The target was a polymerase nucleotidyl transferase domain-containing protein from Veillonella.

Target sequence: MDLLKKYKNNHIIEKLIENIFLYSRFNNVYLFGSILSNVKINISDIDMLLIYDLFTNDIVHSVDNIKAKLKDITGHEIHLTVLSISELNELRFLEKLNSKYLKIK

Starting binder sequence: MDEEERIARMLKFRAENIFQAALRILGLEGLEFEMEERRHGDNYIFIFKYKETGETITVTITSEDVDEQLREARPEIEEFLEEILRRRR

In silico complex, binder last:
């Protein structure tokens, strides 16, 4: 699938990818929601899904840091959904997004 | 931070994220909810309140079986939210 090529001129998505080191504590990172819309609109919030394997207190601190730094970098509020690998699968979260997500890590 | 506060923060974090994920899946992200945290003995209690109607769902977790208890809470959260969705149709 060529979704990264579709979004190559989106400066917000490029900033999220350029800051991939912020997500080092997470196994996977996805974008979803209005940031992926082709409709010409102003984005109010950036929806991100962060997936971890084993919970540690570092996960909570990392989430706080990601939210604060990405708000500074993008100028948008960051809405983070944070799930373990097993929670992601049990909820079938990605399946219920109907391919309307972009994996950036 | 002491161990009890660390556990409470971890349980609050995980409960809130499961609730938010369920909201997103059902398309209810735009609805306003509050979360109240209580503790009773070894039970960590998280009460999610729908602000429009005052309806609540309570998630009670102990630190010993967090993954199992959250797994068991998920369908109850989904049923609570589905009832709200049904009334809005």
């Amino acid at each position: 699938m060529d979704l990264l090529k579709k979004y190559k001129n989106n400066h917000i998505i490029e900033k999220l990818i350029e800051n991939i080191f912020l997500y080092s504590r997470f196994n996977n990172v996805y974008l979803f929601g209005s940031i992926l819309s082709n409709v010409k609109i102003n984005i109010s919030d950036i929806d991100m899904l962060l997936i971890y394997d084993l919970f540690t207190n570092d996960i909570v601190h990392s989430v706080d840091n990601i939210k604060a730094k990405l708000k500074d970098i993008t100028g948008h509020e960051i809405h983070l959904t944070v799930l373990s690998i097993s929670e992601l699968n049990e909820l079938r979260f990605l399946e219920k997004l109907n391919s309307k997500y972009l994996k950036i890590k | 931070m002491d161990e009890e506060e660390r556990i409470a923060r971890m349980l609050k974090f995980r409960a809130e994220n499961i609730f938010q994920a369920a909201l997103r899946i059902l398309g209810l992200e735009g609805l306003e909810f509050e979360m109240e945290e209580r503790r009773h003995g070894d039970n960590y209690i998280f009460i999610f309140k729908y602000k429009e109607t005052g309806e609540t769902i309570t998630v009670t977790i102990t630190s010993e079986d967090v993954d199992e208890q959250l797994r068991e809470a998920r369908p109850e959260i989904e049923e609570f939210l589905e009832e709200i969705l049904r009334r809005r149709r």

All structures and mutation effects described here were inferred from computational predictions, not measured.

## Trial 1: M10V

Carrying M10V, the binder was predicted to bind more weakly than the starting design, which remained the current lead. Both side chains rested against the target's F55 from the binder's first helix. The shorter, branched valine may have covered that ring less well or suited the helix less.

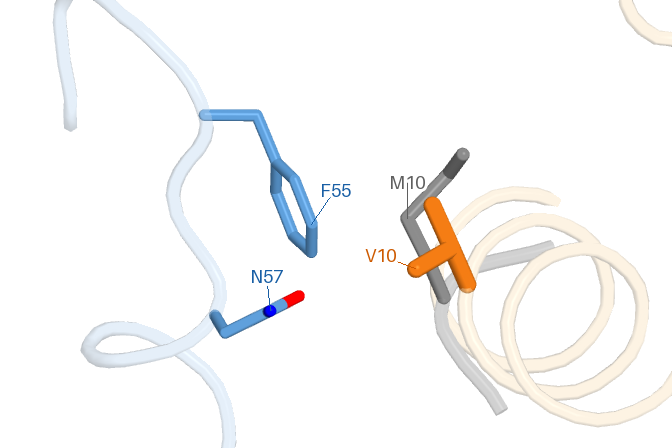
M10V beside target F55 and N57, with the old side chain in gray, the new one in orange and target residues in blue. Throughout, dashed lines are the polar contacts of just the one model drawn; the text follows the consensus of the predictions, so the two can differ.

## Trial 2: D65N

The D65N change was predicted to help binding, and the variant became the current lead. It removed a negative charge from a binder loop, but neither residue made steady contact with the target, so the contacts did not explain the gain.

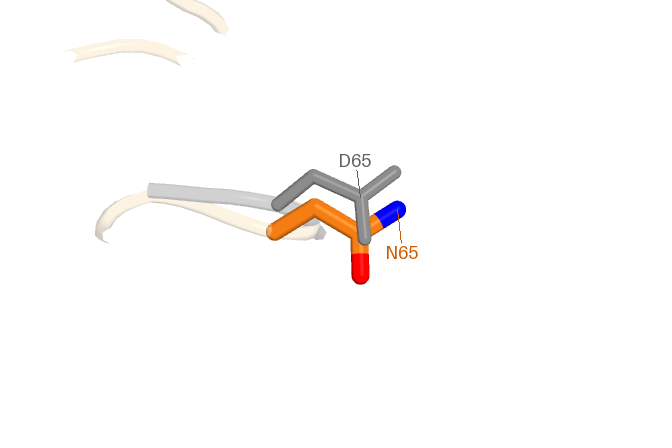
D65N, with no target residue close enough to be drawn.

## Trial 3: A21K and R71K

The A21K/R71K variant was judged far worse in predicted binding and was dropped. No reliable complex could be modelled. Binder A21 had nestled against target L83 and F93, while R71, on the second helix, had formed a salt bridge with target E90. A long, charged lysine in alanine's hydrophobic site was the likelier problem, although the mutations were not separated.

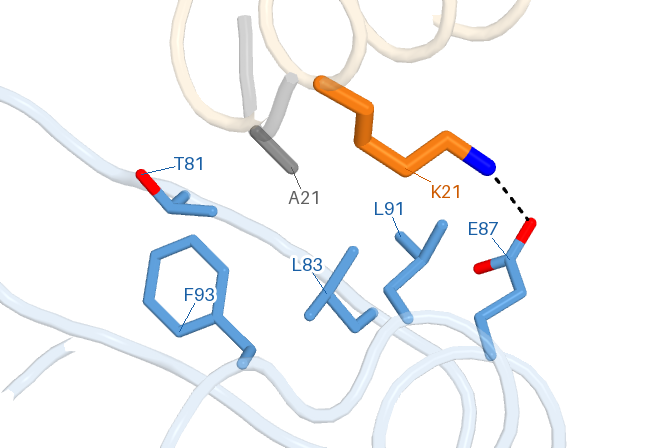
A21K among target T81, L83, E87, L91 and F93.

## Trial 4: Q20M, R24V and I25Y

After Q20M, R24V and I25Y, predicted affinity stayed about level, and the current lead was retained. On the first helix, M20 grazed target L80 and T81, where glutamine had made no steady contact. V24 still lay against target F32 and F93 but gave up arginine's salt bridge to D47, and Y25 met target L91, F93 and K96 as isoleucine had. Binder R14 also lost its contacts with target Y52 and F55. Either these losses mattered little or the new side chains offset them.

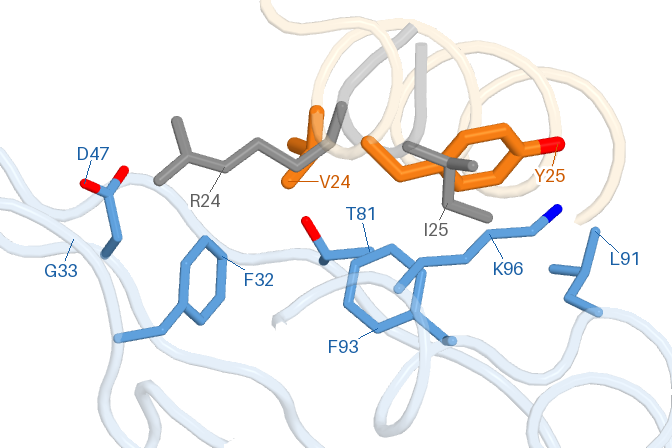
R24V and I25Y near target F32, D47, L91, F93 and K96.

## Trial 5: I25M

With I25M in place, the target was predicted to be engaged far less well, and the mutation was discarded. Methionine reached the same target residues, L91, F93 and K96, so the contacts offered no clear cause. Its flexibility may have been a drawback, since the stiffer tyrosine had been tolerated here, albeit alongside other mutations.

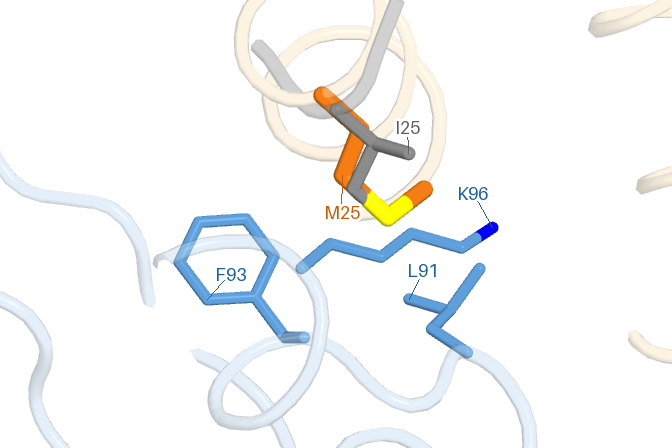
I25M against target L91, F93 and K96.

## Trial 6: M10E

The M10E variant was predicted to bind about as well as the current lead and was not adopted. Glutamate still leaned on target F55, although binder R14 lost its contacts with target Y52 and F55, and binder I25 lost target L91. Given the valine result, an unbranched side chain may have mattered more at position 10 than hydrophobicity.

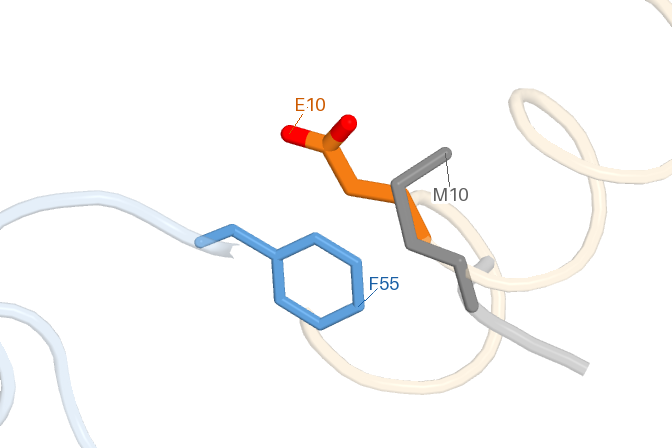
M10E beside target F55.

## Trial 7: R6S, I18V and E78L

Carrying R6S, I18V and E78L, the binder was predicted to be about equal to the current lead, which stayed in place. On the first helix, S6 only brushed target N57, where arginine had packed, and V18 kept isoleucine's contact with target E87. On the second, L78 was as marginal to target L91 as glutamate had been. Binder M10 picked up target T56 and N57, possibly making up for the smaller residue at position 6.

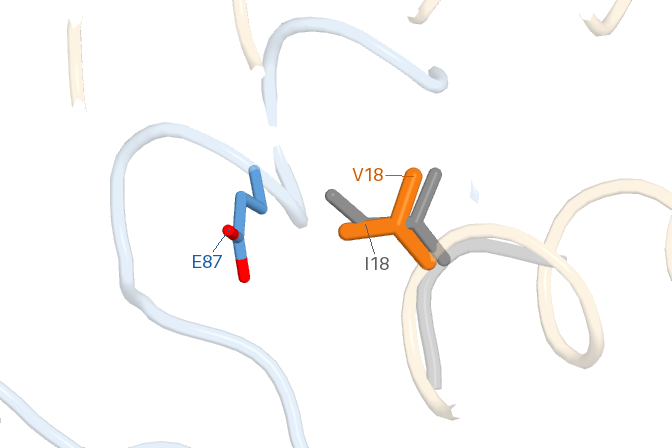
I18V beside target E87.

## Trial 8: R6K

The R6K change was neutral for predicted binding and was not kept. Lysine preserved the positive charge but lost arginine's packing against target N57, suggesting that this contact near the start of the first helix contributed little.

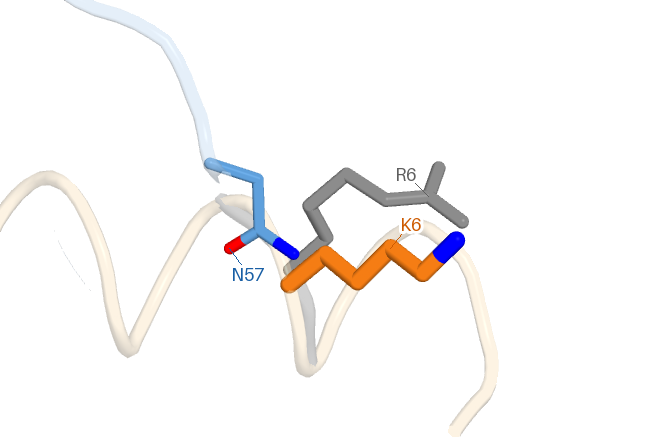
R6K near target N57.

## Trial 9: R14I, N17W and R74K

The variant with R14I, N17W and R74K was rated far below the current lead in predicted binding and was set aside. Its placement on the target was uncertain. Binder R14 had formed a salt bridge with target E87, hydrogen-bonded to Y52 and lain against F55. Binder N17 had packed on target V82 and hydrogen-bonded to its backbone, while R74 had paired with target E90 and touched L91. Isoleucine could not replace the polar bonds, and tryptophan may have crowded the target's strand, but no single mutation could be blamed.

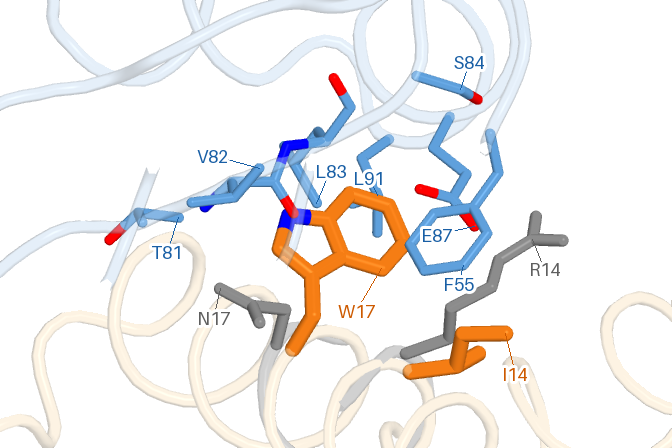
N17W and R14I laid onto the earlier design's pose, near target F55, T81, V82, L83 and E87.

## Trial 10: F13L

After F13L, the binder showed a large loss in predicted affinity, so phenylalanine stayed. From the first helix, its ring had filled a hydrophobic pocket formed by target F55, I59, V60, V63 and V82. Leucine reached only F55 and V60, probably leaving much of the pocket empty.

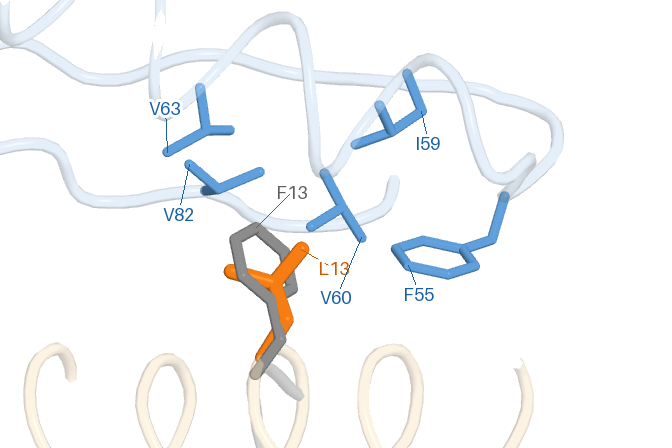
F13L among target F55, I59, V60, V63 and V82.

## Trial 11: M10Y and R74K

With M10Y and R74K in place, modelled engagement of the target was far poorer, and neither was kept. Y10 still met target F55, and K74 preserved both the salt bridge to target E90 and the packing on L91. Binder R24 gained target H79, while R14 and I25 lost the same contacts they had shed without penalty under M10E. The contacts therefore did not explain the drop, and either mutation could have caused it.

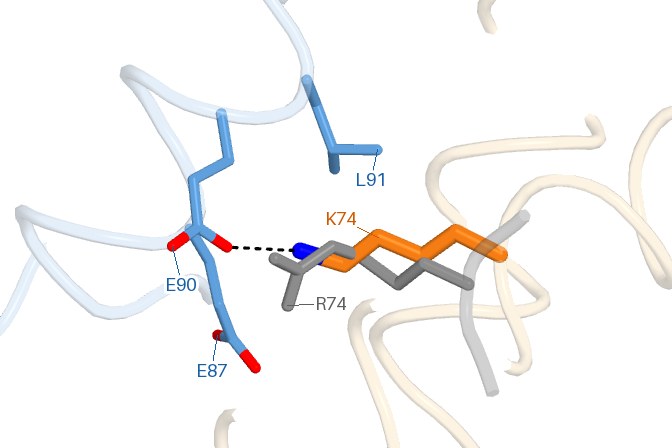
R74K near target E87, E90 and L91.

## Trial 12: R14E

The R14E variant was predicted to be a much weaker binder, with no dependable bound arrangement, and was dropped. It put a negative charge where arginine had paired with target E87 and contacted Y52 and F55. Since the latter contacts had been lost elsewhere at no apparent cost, replacing attraction to E87 with repulsion was the likeliest cause.

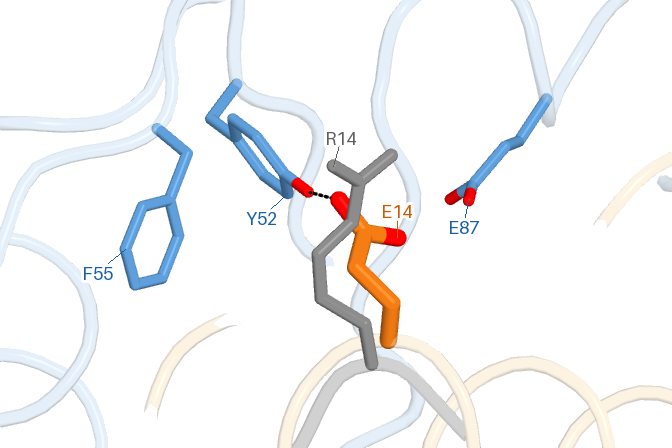
R14E near target Y52, F55 and E87.

## Trial 13: R9F

Carrying R9F, the binder was expected to bind more weakly than the current lead, so arginine was retained. Phenylalanine kept the first helix's contact with target V60 but could not form the salt bridge to target D64, and binder R14 slipped off target F55. The site appeared to prefer a side chain offering both a nonpolar stem and a positive tip.

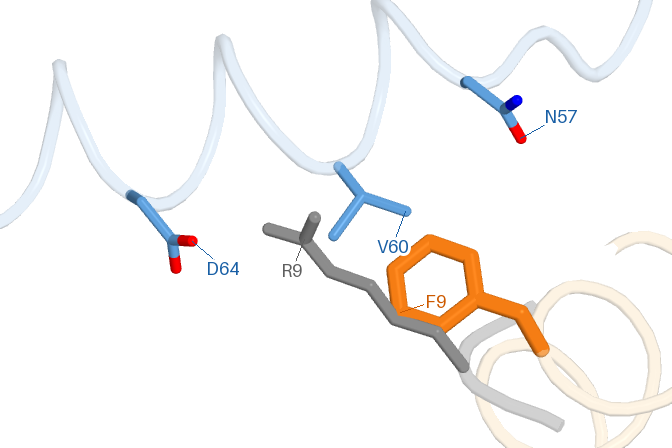
R9F near target N57, V60 and D64.

## Trial 14: N17D

The N17D change badly hurt predicted binding, leaving no well-defined complex, and was discarded. Asparagine had hydrogen-bonded to the backbone of target V82. Aspartate is nearly the same size but lacks the amide hydrogen donor, and it probably placed an unpaired charge against the target's strand.

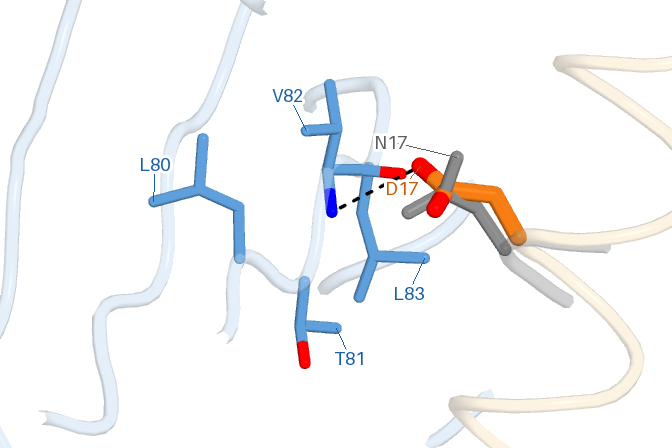
N17D alongside target L80, T81, V82 and L83.

## Trial 15: R71E

The R71E variant was assessed as far worse in predicted binding and was not kept. Glutamate still lay against target E90, but the former salt bridge became a close approach of like charges, a plausible cause of the loss. Binder R14 again lost target Y52 and F55.

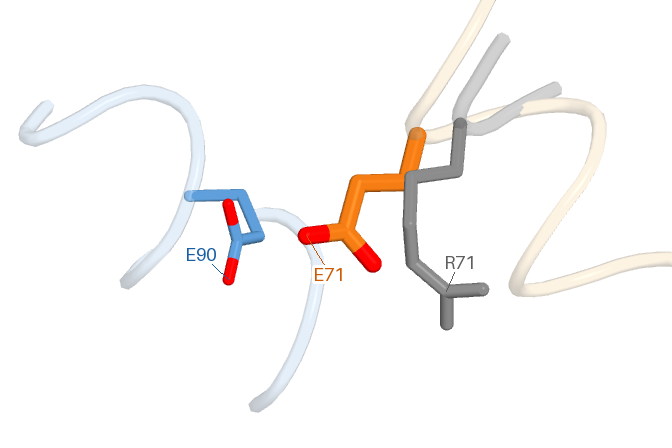
R71E beside target E90.

## Trial 16: E78R

After E78R, predicted affinity fell, and the current lead stood. Glutamate had only skimmed target L91 from the second helix, and arginine made no steady contact. So small a difference did not account for the result, although the added positive charge may have been unwelcome near target K96.

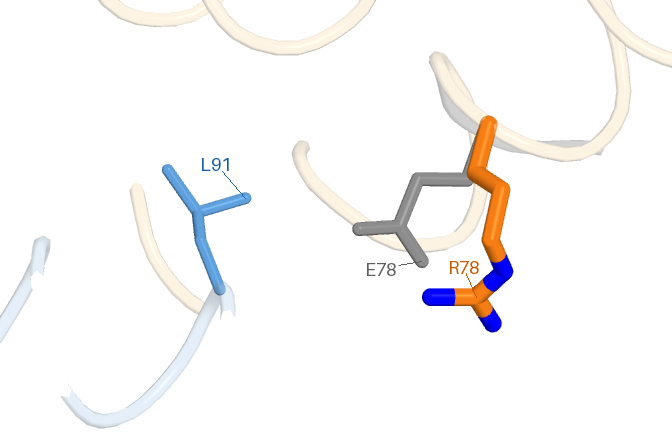
E78R near target L91.

## Trial 17: A22V and Y50L

With A22V and Y50L in place, the target was predicted to be engaged far better, and this variant became the current lead. V22, on the first helix, made a glancing contact with target L91 that alanine had lacked. Position 50, on the binder's second strand, had no steady target contact before or after. The contacts hardly explained so large a gain; better packing within the binder was one possibility, and neither mutation was tested alone.

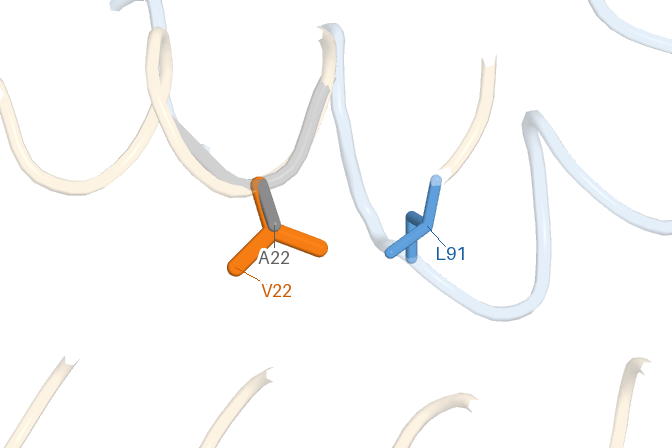
A22V near target L91.

## Trial 18: Q20K, R24N and R74I

The variant with Q20K, R24N and R74I was a stronger binder in the predictions and became the current lead. K20 added a hydrogen bond to the backbone of target L80. N24 stayed against target F32 and F93, trading the D47 salt bridge for a hydrogen bond to T81. I74 gave up the salt bridge to target E90 but packed against E90 and L91, and binder E78 gained a salt bridge with target K96. More hydrogen bonding along the target's strand may have helped, though the credit could not be divided.

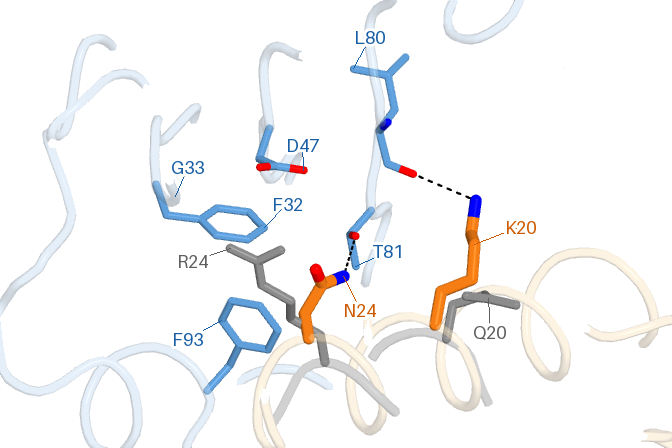
R24N and Q20K near target F32, D47, L80, T81 and F93.

## What the predictions favored

The best design carried Q20K, A22V, R24N, Y50L, D65N and R74I. It was predicted to bind far better than the starting design, with a confidently modelled interface.

Final binder sequence: MDEEERIARMLKFRAENIFKAVLNILGLEGLEFEMEERRHGDNYIFIFKLKETGETITVTITSENVDEQLREAIPEIEEFLEEILRRRR

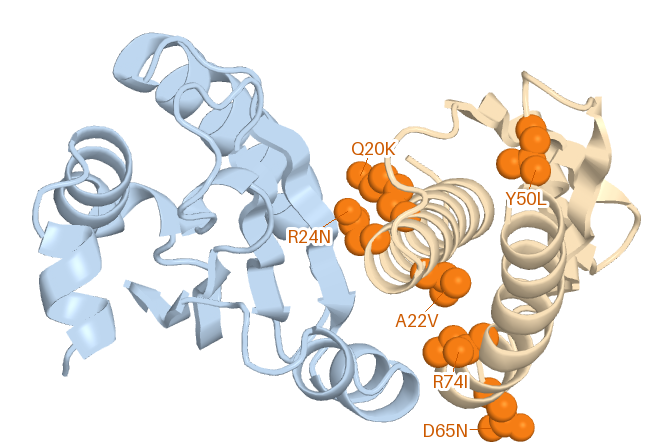
The final complex, with the target in pale blue, the binder in pale orange and side chains that differ from the start as orange spheres.

The predictions favored a first helix that combined hydrophobic fit with well-placed polar groups. Its key residues were an aromatic ring at position 13 for the pocket between target F55, I59, V60, V63 and V82, a positive charge at 14 for target E87, and a neutral amide at 17 for the target V82 backbone. Small A21 and branched I25 covered the target patch of L83, L91 and F93. Hydrogen-bonding side chains at 20 and 24, facing target L80 and T81, were favored as part of a group.

Arginine was preferred at binder position 9, near target D64, and at 71, beside target E90, although R71 only packed against E90 in the final model. Position 74 could be hydrophobic, and glutamate at 78 could pair with target K96. Position 6 was permissive, while V22, L50 and N65 were worth keeping despite little or no target contact.

The predictions argued against acidic residues at binder positions 14, 17 and 71, a smaller side chain at 13, valine at 10, methionine at 25 and arginine at 78. Bulky replacements at 17 and 21 were also suspect, though they were tried only in combination.